Interviewer: How does a binder grip a surface where greasy side chains lie among charges and exposed backbone? That is the problem at this site on YigI, a medium/long-chain acyl-CoA thioesterase from Actinomycetota.

The target is: MVTLDIGTARMVLAAQPFSVLLGARLEVFEKGRAILAVPMRENLKQQNGFLHGGVLAYAADNAITFAAGSTLGPEVLTSGVTISYVRPASGVTLRAEAEVTYTGRRQAVCRCDLYAVAEDGARVLSAVAQGSVLCVS

The starting minibinder, 66 residues long, is: SNELDPAEEAIKEKLMAELFEMKEQGASTKELVAKIREYKKKHPGDEALQEWFEYLIKALEFFENR

Backbone model:
Amino acid sequence: MVTLDIGTARMVLAAQPFSVLLGARLEVFEKGRAILAVPMRENLKQQNGFLHGGVLAYAADNAITFAAGSTLGPEVLTSGVTISYVRPASGVTLRAEAEVTYTGRRQAVCRCDLYAVAEDGARVLSAVAQGSVLCVS
Amino acid sequence: SNELDPAEEAIKEKLMAELFEMKEQGASTKELVAKIREYKKKHPGDEALQEWFEYLIKALEFFENR
């Protein structure tokens, strides 16, 4: 089975216009696991100065897609993501850590934990997510 | 899937560098795929490269975010 290396996976991320707009970076890409980082730029923050929940939802969705793609192959479609926002995100970087918890022949289920990372590196859990990804071929 | 030998790895690395340069210059996903297809035509008998090129094309087309 062909598996993308992280350099190639980064090209796939770089080809996604919305990911480029947000400044997303792929920090980890390995079998069953992906970590996506998004800088907490001022224009991604909501009116009270916390990172917009839509950015957290994007990061969970895409990190889950990459993690599942690493096990199912490239012809995947994320069919659903559930996210719970447990603490406002404040810091300099959002870190979405996705992991495959189940892989079948045509489906993967993933969890994703999202951390707000401070300038000094301290991490605070801001959201938890679960997603389902289907093989579409 | 086949492991790439050193000559094949060199071809992969050259393509990846070219794709990143094209992306920096504003290339669309469609243009990136077209470049990969150019490489596929130059290496028609190389099954390992063909498999890798096709995987990359599919990843570019299917790893969509919402």

Designer: It has to cover the nonpolar atoms without stranding polar ones away from water. Every structure and binding effect we discuss is computed, not measured. Each trial is compared with the incumbent, the best design so far.

Interviewer: The binder's K23, in helix 1, rests against target A14. Is K23Y a good or bad idea for binding?

Designer: Bad; predicted binding drops sharply. The variant has no reliable placement on the target, so I can only infer that a rigid ring suits this spot less than flexible lysine.

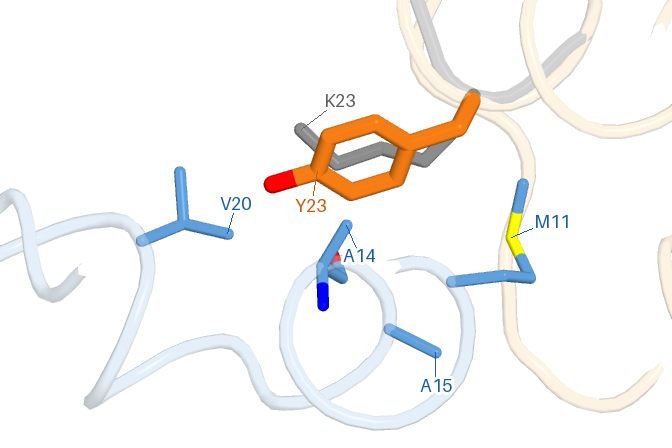
K23Y is laid onto the incumbent's pose, with the old side chain gray, the new one orange, and target M11, A14, A15 and V20 blue. Each close-up shows one of several predicted models, with close polar atoms joined by dashes; the text counts only contacts that most of the models share.

Interviewer: F62, in binder helix 3, contacts target E75 and V136. Would F62D make binding stronger?

Designer: No, it is predicted to be far weaker, with no dependable pose. Aspartate probably gives up nonpolar contact while bringing a negative charge near the target's E75.

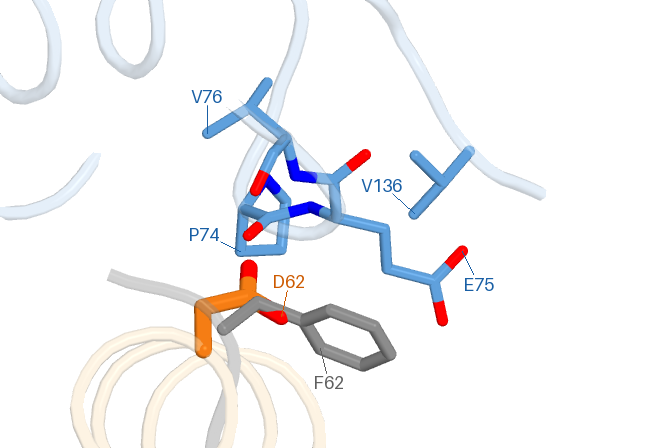
F62D is overlaid on the incumbent's pose beside target P74, E75, V76 and V136.

Interviewer: The binder's S1 touches target M1 and V2, hydrogen bonding to the M1 backbone. Does S1L weaken or strengthen binding?

Designer: Neither; the prediction is steady. Leucine only grazes target M1, V2 and T3, and binder E51 and Y55 lose contact with V2. The serine's bond seems dispensable, but a tie leaves the incumbent in place.

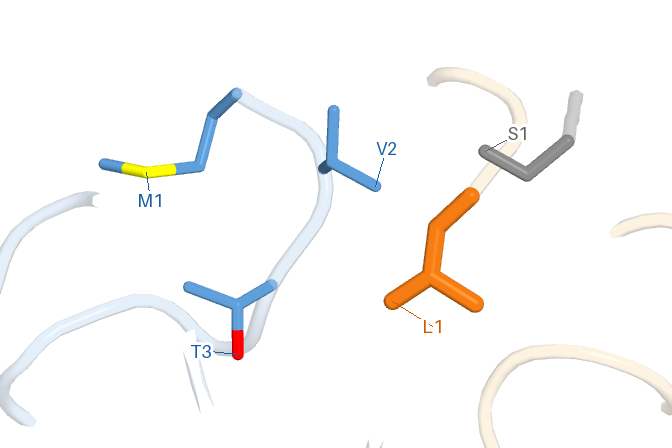
S1L is shown with target M1, V2 and T3.

Interviewer: In binder helix 3, Y55 meets target V2, L4 and P74, while L60 meets target V12. Is Y55L+L60Y a good idea?

Designer: No, predicted affinity falls steeply, and the pose is uncertain. Tyrosine may be too bulky at position 60, but neither substitution is tested alone.

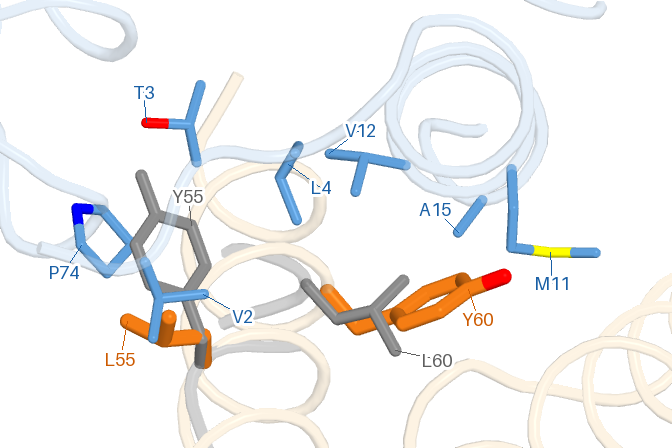
Y55L+L60Y is laid onto the incumbent's pose near target V2, L4, V12, A15 and P74.

Interviewer: Next door, binder A59 also touches target V12. If the binder carried A59V, would it bind more strongly?

Designer: No, it is expected to weaken. There is no trustworthy pose to inspect, though the space may fit little more than alanine's methyl group.

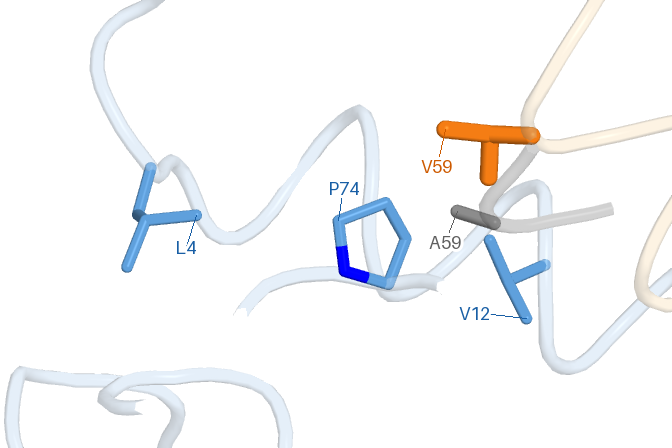
A59V appears with target L4, V12 and P74.

Interviewer: L19, in binder helix 1, lies against target M11. Does L19D weaken or strengthen binding?

Designer: Neither, as modelled. Aspartate hardly reaches M11, and T29 in binder helix 2 loses its hydrogen bond to the target's A15 backbone. Position 19 may be exposed enough to keep a charge hydrated.

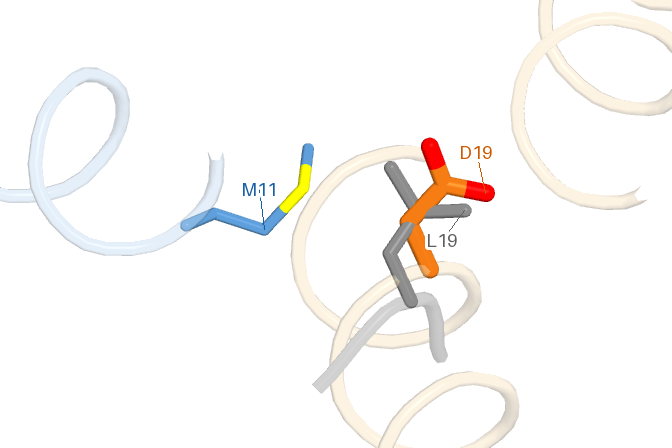
L19D is shown beside target M11.

Interviewer: Back to binder K23 and its contact with target A14: is K23D a good or bad idea?

Designer: Bad; computed binding drops a long way, with no convincing pose. Since tyrosine also fares poorly, lysine's flexible reach or positive charge probably matters.

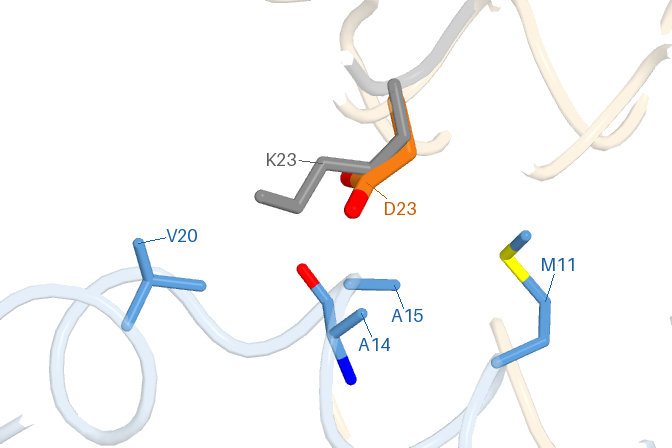
K23D is overlaid on the incumbent's pose with target M11, A14, A15 and V20.

Interviewer: Binder K58 lies against target P74 and forms a salt bridge with E75. N65, in the binder's tail, touches target Y58 and N62. Would K58W+N65S bind more strongly?

Designer: No, far more weakly by prediction, and its placement is unresolved. Losing the salt bridge is a plausible cause, but the serine could contribute too.

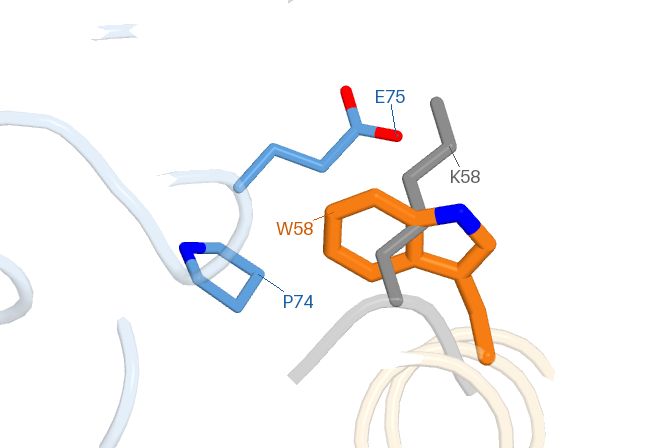
The K58W substitution is shown with target P74 and E75.

Interviewer: E51, in binder helix 3, contacts target V2. Does E51L weaken or strengthen binding?

Designer: Neither; predicted binding holds. Leucine keeps the V2 contact, while binder S1 slips off target M1. The negative charge appears unnecessary here.

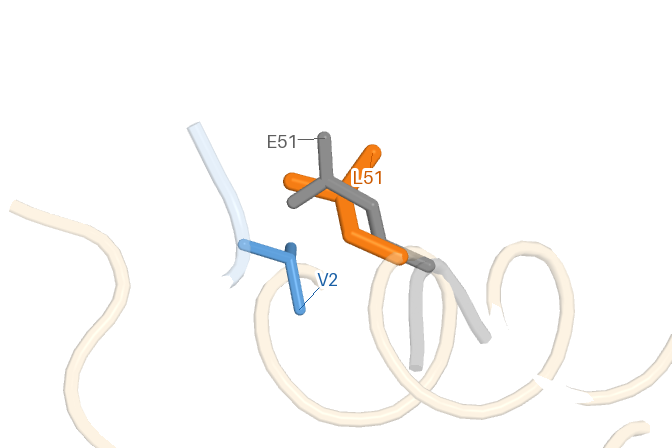
E51L appears next to target V2.

Interviewer: Further along that helix, L56 sits against target T8. Is L56S a good or bad idea?

Designer: Neither, really; modelled affinity is about the same. Serine just brushes target L4 and T8. Binder W52 gains a hydrogen bond to T8, while binder Y55 loses target V2. Perhaps leucine contributes little, or the new bond compensates.

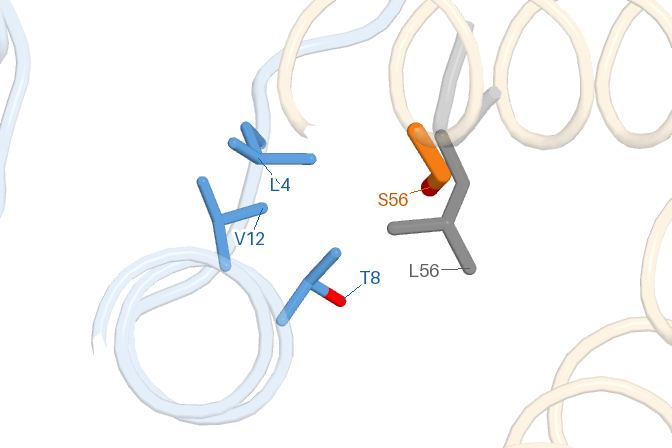
L56S is shown with target L4, T8 and V12.

Interviewer: Binder Y55 covers target V2, L4 and P74, and binder K58 pairs with target E75. Would Y55F+K58Y strengthen binding?

Designer: No, the prediction is much weaker, without a reliable pose. Both pairs that replace K58 with an aromatic fare badly, which points to the salt bridge without isolating it.

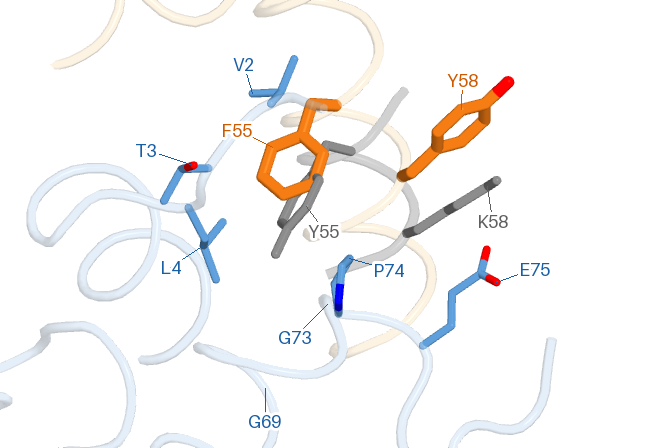
Y55F+K58Y appears among target V2, L4, G69, P74 and E75.

Interviewer: Does L60V, which shortens the binder's leucine against target V12, weaken or strengthen binding?

Designer: Neither in the prediction, so the starting design remains the incumbent. Valine touches target V12 and A15, while binder L56 loses its hold on target T8. A smaller branched side chain apparently fits.

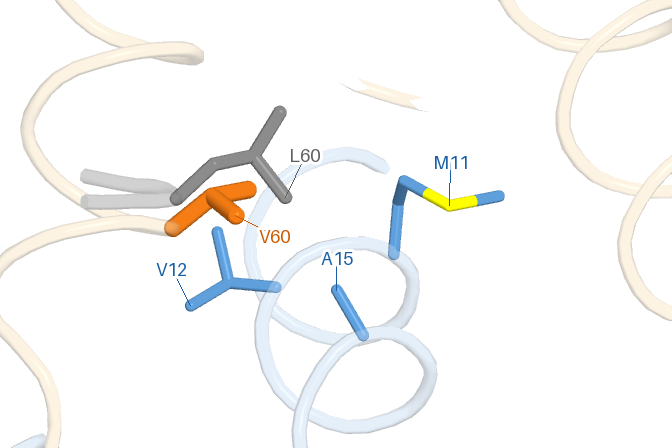
L60V is shown with target M11, V12 and A15.

Interviewer: W52, in binder helix 3, leans on target V2 and T8. Is W52Y a good or bad idea?

Designer: Good; predicted affinity rises, and this becomes the incumbent. Tyrosine keeps both contacts and hydrogen bonds to T8. A ring bearing a hydroxyl probably suits threonine, which offers both a methyl and a hydroxyl. The gain comes although binder T29 loses its backbone bond and binder L56 eases away from T8.

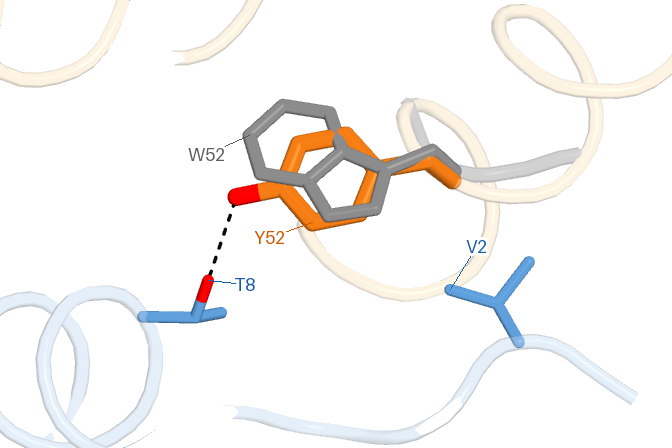
W52Y appears with target V2 and T8.

Interviewer: In this incumbent, M16 of helix 1 skims target G7, T8 and M11, and binder E51 touches target V2. Would adding M16T+E51F strengthen binding?

Designer: No, it is predicted to weaken. Threonine skims the same residues, and phenylalanine lies against target M1 instead of V2. Binder Y55 and L56 pick up target T3 and T8, respectively. These contacts don't explain the decline.

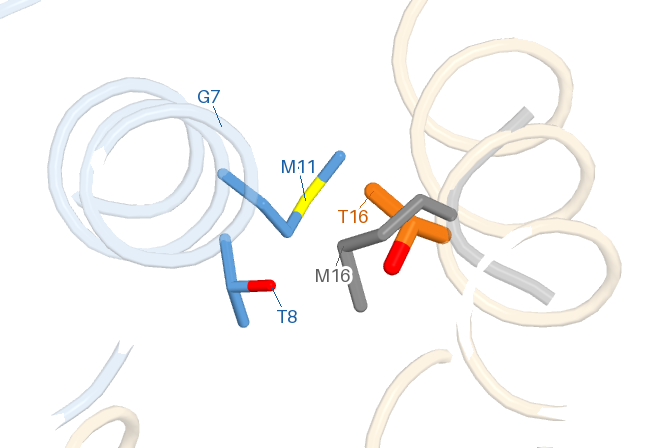
The M16T substitution is shown with target G7, T8 and M11.

Interviewer: The incumbent's L56 makes only glancing contact with target T8 and V12. Does L56F weaken or strengthen binding?

Designer: It strengthens predicted binding and joins W52Y in the incumbent. Phenylalanine settles against target T8, M11 and V12, probably filling space that leucine and serine leave open. Binder T29 regains its bond to target A15, while binder F20 loses contact with target R10.

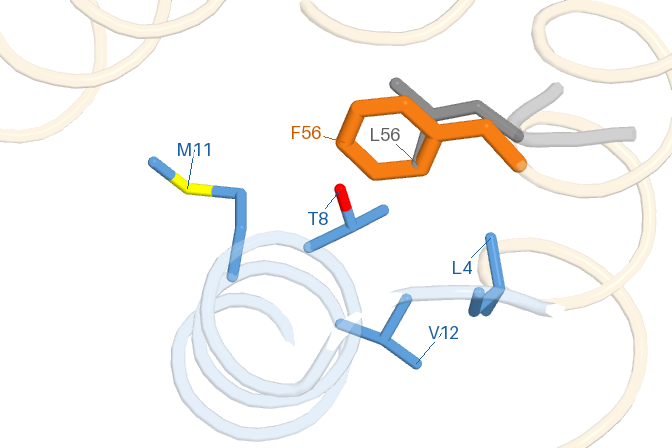
L56F appears with target L4, T8, M11 and V12.

Interviewer: Binder Y55 now touches target L4, G73 and P74 and hydrogen bonds to the G69 backbone. Binder L60 still meets target V12. Is Y55M+L60I a good or bad idea?

Designer: Good; predicted affinity climbs greatly, and both carry forward. Methionine gives up that bond but lies along target V2, T3, L4 and P74, while isoleucine reaches target V12 and A15. Binder T29 and L32 also close against A15, and binder M16 against target T8. Flexible methionine may follow the target's loops better, and isoleucine may seat the helices more snugly, but their contributions can't be separated.

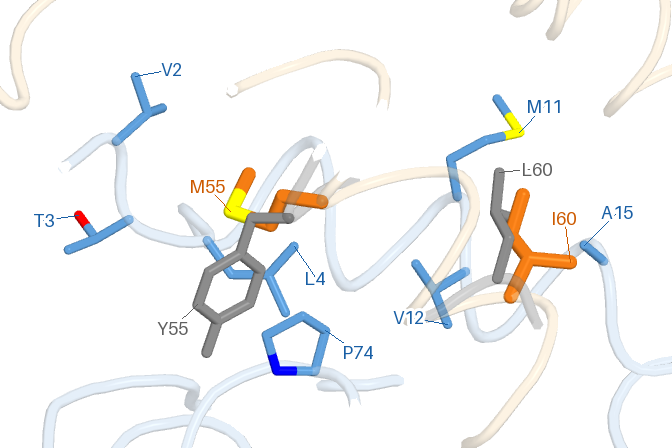
Y55M+L60I is shown among target V2, T3, L4, V12, A15 and P74.

Interviewer: Here binder E51 touches target M1 and V2 and hydrogen bonds to the V2 backbone. Would E51P make binding stronger?

Designer: No, it is expected to stay about the same, so E51 stays. Proline retains only the nonpolar contact with V2, suggesting that the bond adds little.

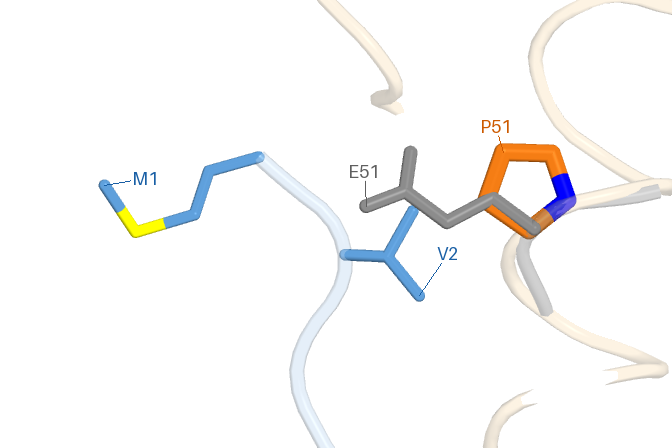
E51P appears beside target M1 and V2.

Interviewer: Binder A59 still rests on target V12. Does A59L weaken or strengthen binding?

Designer: It weakens predicted binding severely. Leucine reaches target L4 as well as V12, but other contacts shift. Binder F62 trades target E75 for T65 and V76, and binder F63 gains target Q16. Binder M55 loses target T3, and binder T29 no longer nestles against target A15. As with valine, extra bulk probably disturbs a close fit.

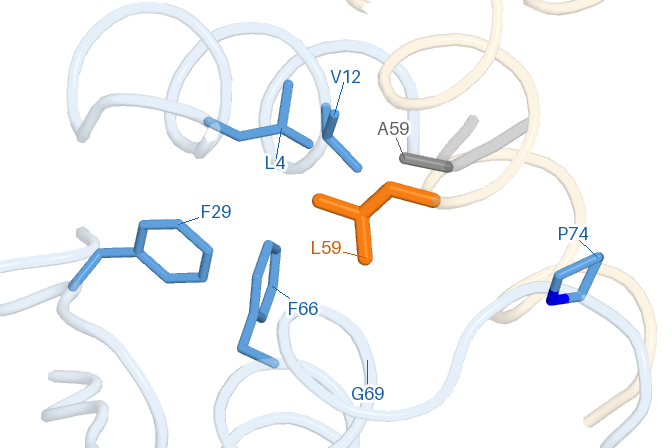
A59L is shown with target L4, V12, F29, F66, G69 and P74.

Interviewer: Which design ranks highest overall?

Designer: The one carrying W52Y+Y55M+L56F+L60I, which is predicted to bind far better than the start and has a confidently modelled interface.

Its sequence is: SNELDPAEEAIKEKLMAELFEMKEQGASTKELVAKIREYKKKHPGDEALQEYFEMFIKAIEFFENR

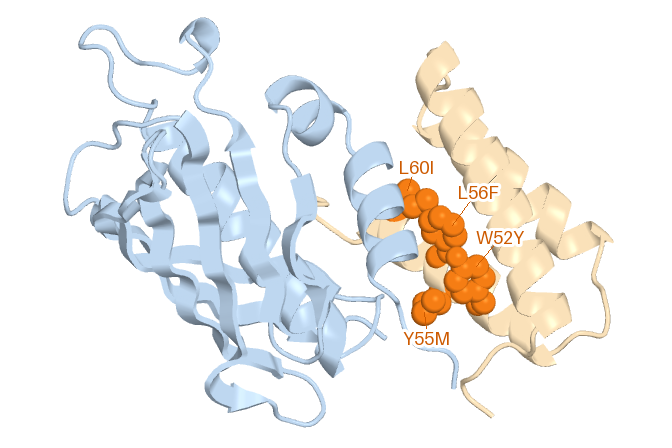
The whole complex shows the target in pale blue and the binder in pale orange, with the side chains of W52Y+Y55M+L56F+L60I as orange spheres.

Interviewer: So what does this target want from a binder?

Designer: The predictions favor a closely fitted, mostly nonpolar face on binder helix 3. That means tyrosine at 52 to bond with target T8, and phenylalanine at 56 to cover target T8, M11 and V12. Methionine at 55 and isoleucine at 60 are favored as a pair, while 59 does best as alanine.

Around that face, they favor keeping lysine at 23 against target A14, phenylalanine at 62 near target V136, and probably lysine at 58 for its salt bridge with target E75. Binder F63 sits in a broad, largely nonpolar patch, and binder K12 and R66 pair with target D5 and D61, though no trial tests those positions.

Binder positions 1, 19 and 51 tolerate the single substitutions tried. The predictions argue against extra bulk at 59, aspartate at 62, and either tyrosine or aspartate at 23. Aromatics at 58 or 60 also look risky, although that evidence comes only from paired substitutions.